# Minibinder mutations at the surface of ribose 5-phosphate isomerase B

The starting design was a 64-residue minibinder lying against a helix, strand and loop of bacterial ribose 5-phosphate isomerase B. All structures and binding changes were computational predictions rather than experimental observations.

Target sequence: MRIALASDHAGFALKERIKDVLVELGHEFKDFGTDSEESCDYPDYAFVAAEAVAGGDCDAAILVCGSGIGMSMCANKVAGVRAALCCSTQAAKLCRLHNNANALCIGARLTDTKTALDIVRTFLTTPFEGGRHLRRVNKISQYEKAHLK

Starting binder sequence: MRRPKYVVVKFRLPDSDREEWVELPTPDLARAAAATGSASIYRYLRKLLLSRGARDIWFRAAYR

Binder strand 3 paired with the target through a backbone hydrogen bond between binder Phe59 and target Phe29, flanked by packing from binder Trp58 and Arg60. On binder helix 2, Tyr42 rested on target Lys19, Val23 and Phe29, while Arg43 and Arg46 reached target Asp35. Each round mutated the best design so far, termed the parent, and was compared with it.

## The strand pairing and helix 2

Round 1 combined p.Lys10Leu, p.Leu50Val and p.Arg60Lys. Binder Lys10 had formed a salt bridge with target Glu28, Arg60 had packed against the same glutamate, and Leu50 had grazed target Asp35. The set was predicted to be deleterious. No reliable binding pose emerged; losing the salt bridge may have contributed, but the mutations were not separated.

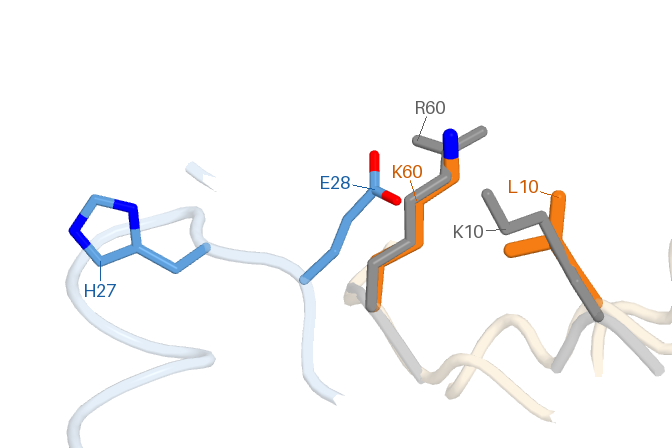
Mutations p.Arg60Lys and p.Lys10Leu near target His27 and Glu28, with old side chains in gray, new ones in orange and target residues in blue. Here and below, any dashes link polar atoms that lie close in one sampled model; some don't hold up in repeat predictions, and the text doesn't count them.

Round 2 introduced p.Ala39Leu, p.Arg46Met and p.Asp56Lys. Binder Ala39 had lightly touched target Phe12 and Glu16, and Asp56 had paired with target Lys30. Arg46 had packed on target Asp31, hydrogen-bonded to its backbone and formed a salt bridge with Asp35. The prediction was strongly deleterious, and the binder could not be placed with confidence. Removing two salt bridges and setting lysine opposite lysine offered a plausible joint explanation.

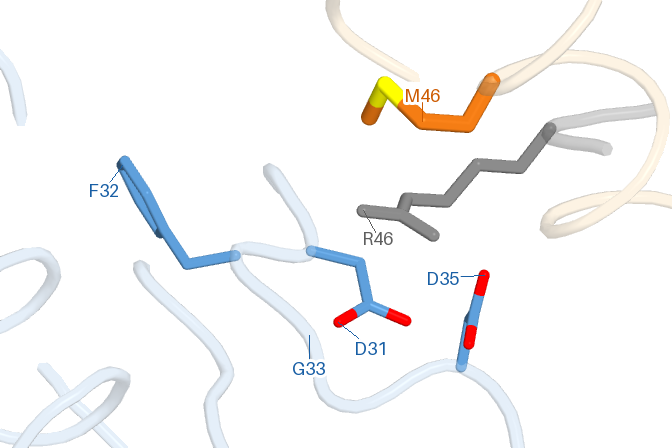
Mutation p.Arg46Met beside target Asp31, Phe32, Gly33 and Asp35.

In round 3, p.Arg46Asn alone replaced the arginine spanning target Asp31 and Asp35. It was predicted to be deleterious, leaving the pose uncertain. Asparagine can donate hydrogen bonds but probably lacked the reach and positive charge this acidic patch required.

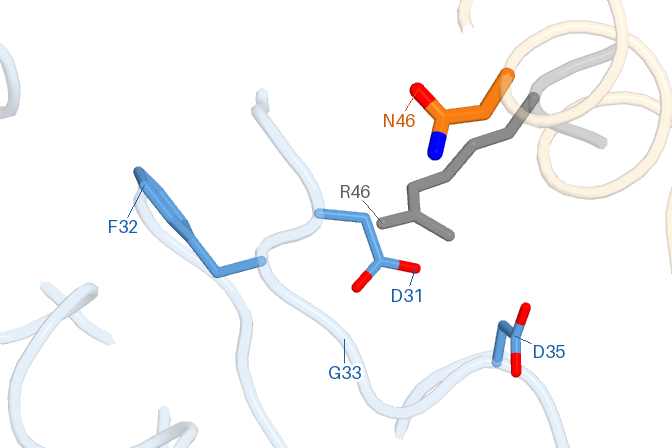
Mutation p.Arg46Asn with target Asp31, Phe32, Gly33 and Asp35.

Round 4 comprised p.Arg43Phe, p.Ile57Phe and p.Trp58Tyr. Binder Arg43 had contacted target Phe12 and the Asp35 backbone, and Ile57 had brushed target Phe29 and Lys30. Trp58 had covered target Arg2, Glu28, Phe29, Lys30 and Cys58. A strongly deleterious effect was predicted, with no dependable pose. Tyrosine may have covered less surface than tryptophan, although either phenylalanine could also have interfered.

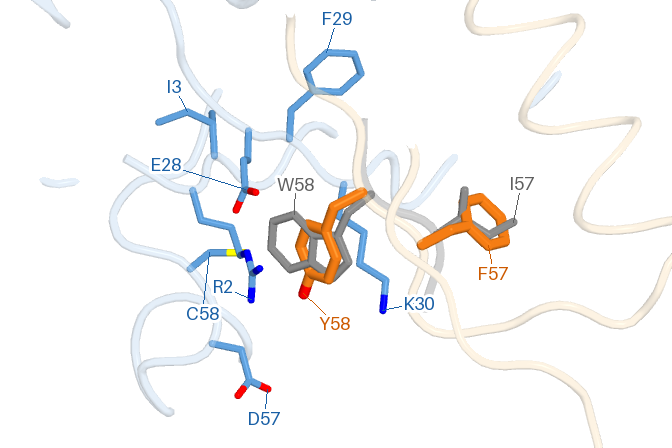
Mutations p.Trp58Tyr and p.Ile57Phe near target Arg2, Glu28, Phe29, Lys30 and Cys58.

Round 5 made p.Ala61Asp, where the binder's alanine had just reached target Val23. This was predicted to be deleterious. The pose became unresolved, perhaps because a charged carboxylate was poorly accommodated beside a nonpolar valine.

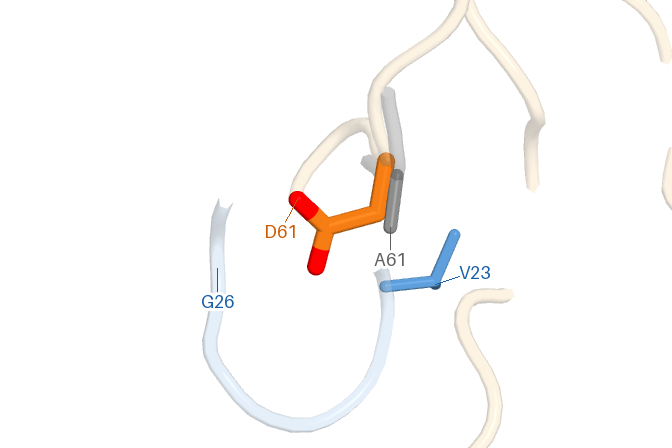
Mutation p.Ala61Asp near target Val23 and Gly26.

In round 6, p.Phe59Tyr added a hydroxyl to the binder ring that packed on target Phe29 at the strand pairing. The predicted effect was deleterious, and no credible pose was obtained. Because tyrosine can make the same backbone bond, crowding or burial of the hydroxyl was the likelier cause.

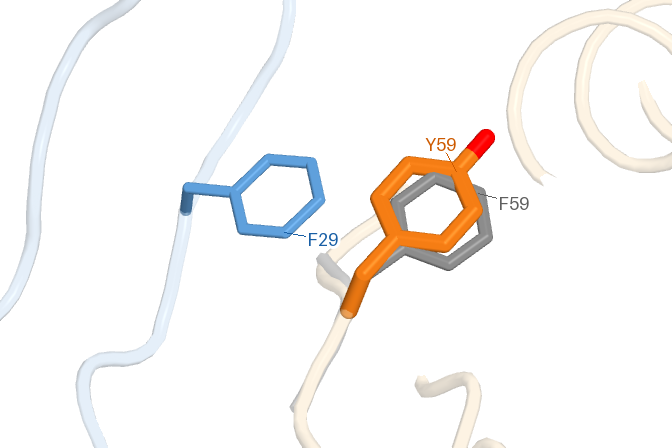
Mutation p.Phe59Tyr beside target Phe29.

Round 7 joined p.Arg46Gln, p.Phe59Leu and p.Ala61Tyr, altering the binder's contacts with target Asp31 and Asp35, Phe29, and Val23, respectively. Together they were predicted to be strongly deleterious. The binder had no well-defined placement; lost charge, lost aromatic packing and added bulk could each have played a part. The starting design remained the parent.

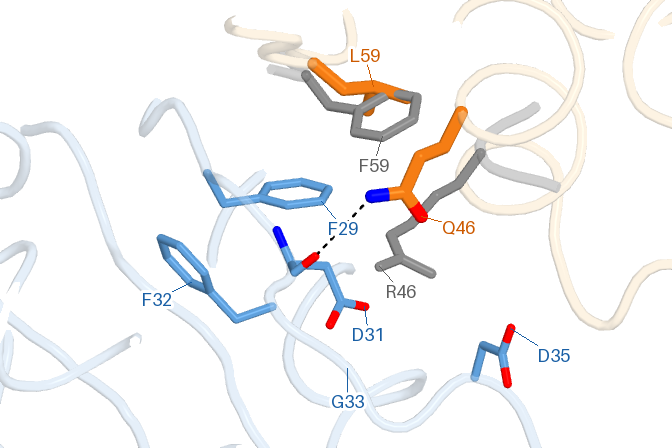
Mutations p.Phe59Leu and p.Arg46Gln with target Phe29, Asp31 and Asp35.

## Contacts around target Glu28 and Val23

Round 8 applied p.Lys10Arg to the binder lysine paired with target Glu28. The exchange was predicted to be neutral and was not retained. Arginine preserved the salt bridge, suggesting that either long, basic side chain sufficed.

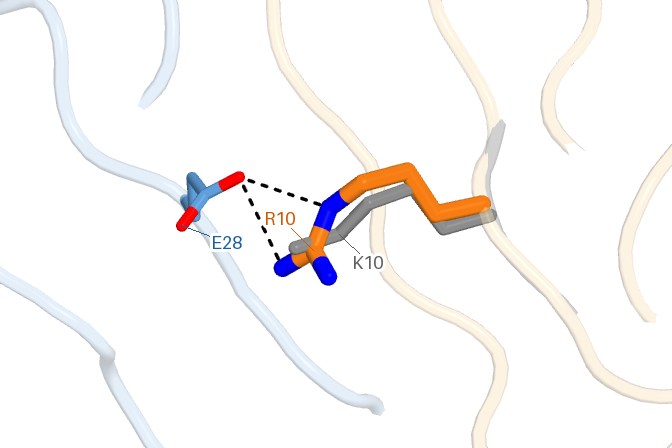
Mutation p.Lys10Arg opposite target Glu28.

In round 9, p.Tyr63Phe altered a binder loop residue that had hydrogen-bonded to the backbone of target Val23. It was predicted to be beneficial, and this design became the parent. Phenylalanine made only faint contact with target Val23 and Glu24. The contacts did not explain the gain, though the hydrogen bond was evidently dispensable.

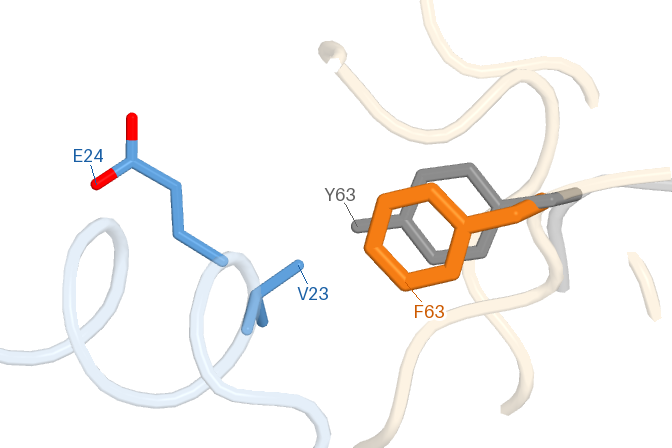
Mutation p.Tyr63Phe near target Val23 and Glu24.

Round 10 introduced p.Pro4Ser, replacing a binder proline that rested on target Val23. The prediction was deleterious. Serine kept no consistent target contact, so proline probably supplied useful nonpolar packing and may have stiffened its loop.

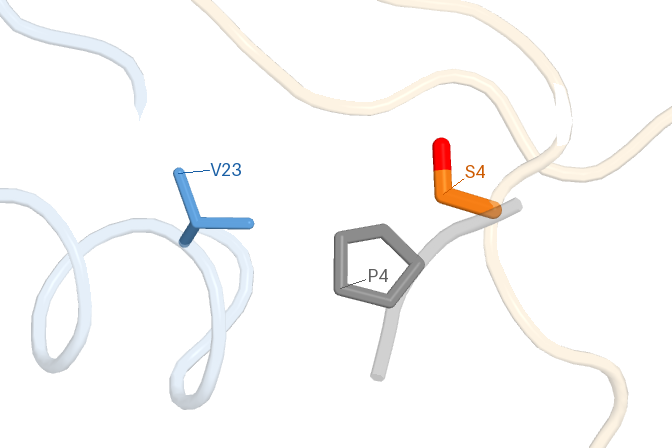
Mutation p.Pro4Ser beside target Val23.

## The face toward target Phe12 and Asp35

Round 11 made p.Arg43Leu, where the binder's arginine had packed on target Phe12 and bonded to the Asp35 backbone. A beneficial effect was predicted, and the mutation was carried forward. Leucine packed against target Phe12, Glu16 and Asp35, while binder Lys47 took over the backbone hydrogen bond. A nonpolar side chain apparently suited the aromatic surface when a neighbor supplied the polar contact.

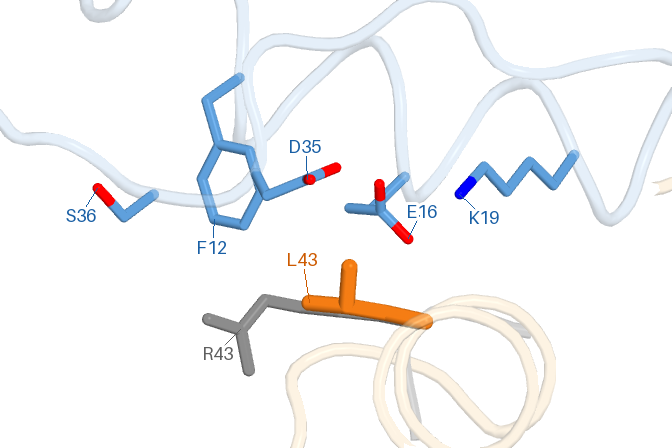
Mutation p.Arg43Leu among target Phe12, Glu16, Lys19, Asp35 and Ser36.

Round 12 revisited p.Lys10Arg, opposite target Glu28, in the new parent. It was again predicted to be neutral and was set aside. The salt bridge persisted, consistent with charge mattering more than shape here.

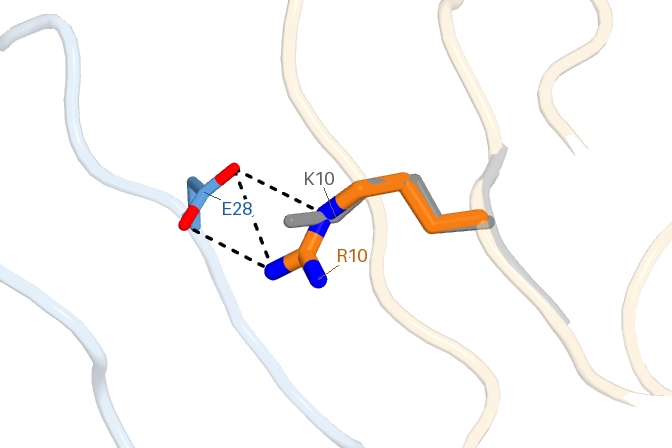
Mutation p.Lys10Arg with target Glu28.

In round 13, p.Arg46Val replaced the binder arginine engaging target Asp31 and Asp35. This was predicted to be strongly deleterious, and no trustworthy pose remained. Like every earlier replacement here, valine was uncharged and shorter than arginine; its branching also tends to disfavor helices.

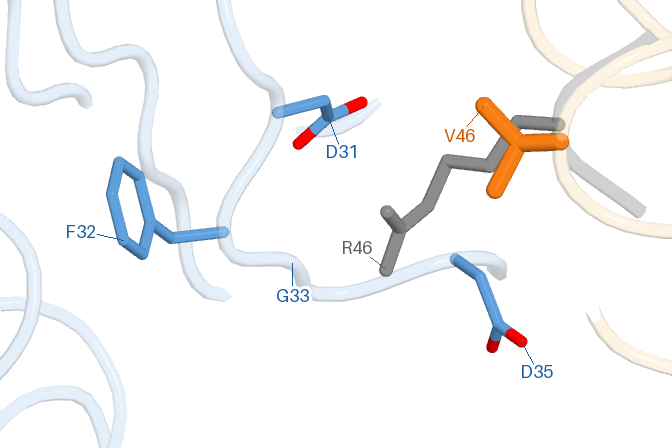
Mutation p.Arg46Val near target Asp31, Phe32, Gly33 and Asp35.

Round 14 combined p.Lys10Arg, p.Lys47Arg and p.Ala61Gly. In the parent, binder Lys10 paired with target Glu28, Lys47 packed on target Asp35 and bonded to its backbone, and Ala61 packed on target Val23. The combination was predicted to be strongly beneficial and became the parent. Arg10 and Arg47 kept the salt bridge and hydrogen bond, respectively, whereas Gly61 only skimmed Val23. Binder Arg46 gained a salt bridge with target Asp31 and Phe63 packed on target Val23, although Leu43 no longer packed on target Asp35. These shifts suggested a subtly improved fit. Since p.Lys10Arg alone had been neutral, the other mutations probably mattered, but neither was isolated.

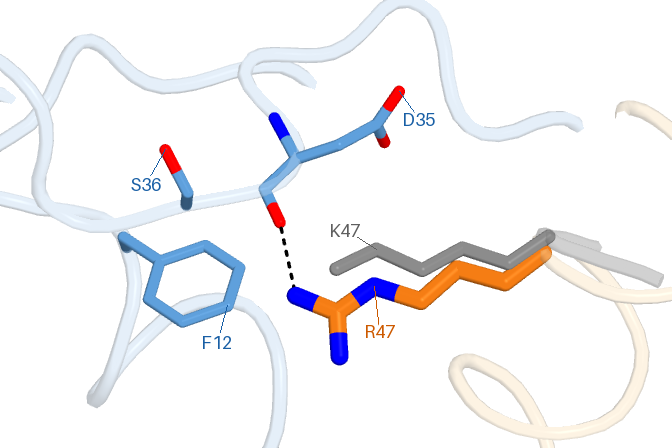
Mutation p.Lys47Arg near target Phe12, Asp35 and Ser36.

Round 15 applied p.Ala39Leu alone, where the binder's alanine now packed on target Phe12 and Glu16. The predicted outcome was neutral, and the parent stayed. Leucine additionally reached target Ala13, suggesting room for bulk but little reward for it.

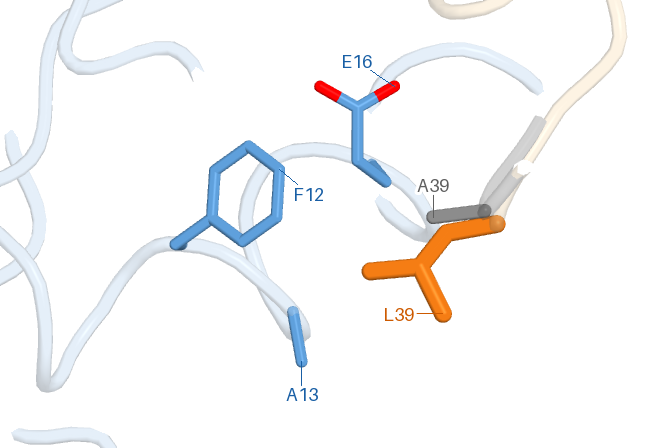
Mutation p.Ala39Leu beside target Phe12, Ala13 and Glu16.

In round 16, p.Leu43Met replaced the binder leucine lying on target Phe12 and Glu16. It was predicted to be neutral and was not kept. Methionine retained both contacts and reached target Asp35, and binder Arg2 met target Glu24, but binder Arg46 lost its salt bridge to target Asp31. These changes may have offset one another.

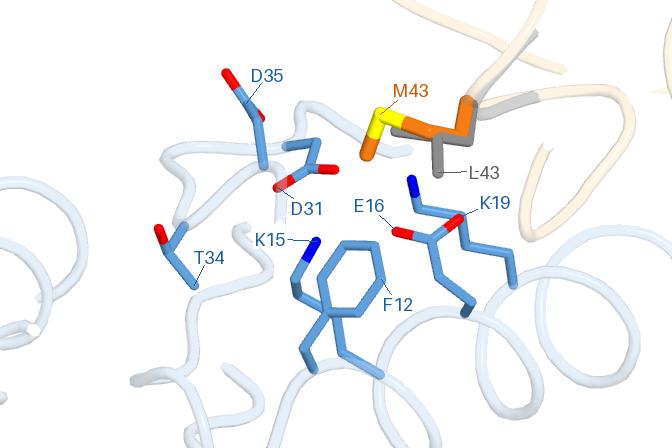
Mutation p.Leu43Met among target Phe12, Lys15, Glu16, Lys19, Asp31 and Asp35.

## The whole interface

The best design came from round 14 and carried p.Lys10Arg, p.Arg43Leu, p.Lys47Arg, p.Ala61Gly and p.Tyr63Phe. It was predicted to bind far better than the starting design, with a confidently modelled interface.

Final binder sequence: MRRPKYVVVRFRLPDSDREEWVELPTPDLARAAAATGSASIYLYLRRLLLSRGARDIWFRGAFR

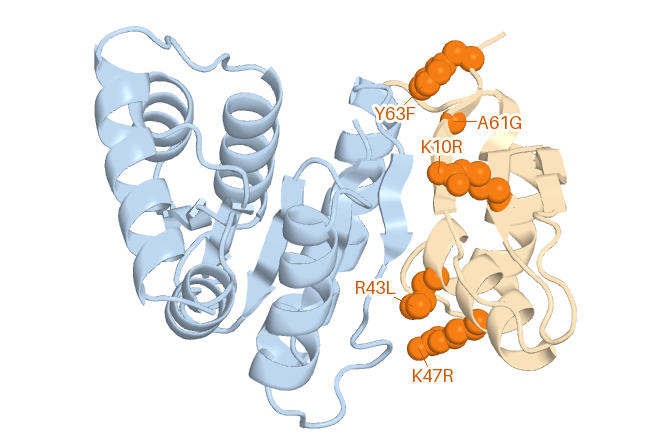
The final complex, with the target in pale blue, the binder in pale orange and side chains differing from the start as orange spheres.

The predictions favored arginine at binder position 46, facing target Asp31 and Asp35, and phenylalanine at 59, paired with target Phe29. Binder Trp58 and Tyr42 provided broad packing, Asp56 paired with target Lys30, and Ser40 bonded to target Glu16, although none was varied alone. Lysine or arginine at binder position 10 suited target Glu28, and a basic residue at 47 supplied a hydrogen bond to the target Asp35 backbone.

Nonpolar binder residues were favored elsewhere: leucine or methionine at 43 against target Phe12, and Pro4 and Phe63 around target Val23, with a small, uncharged residue at 61. The predictions argued against shorter, uncharged residues at 46, a ring hydroxyl at 59, aspartate at 61 and serine at 4.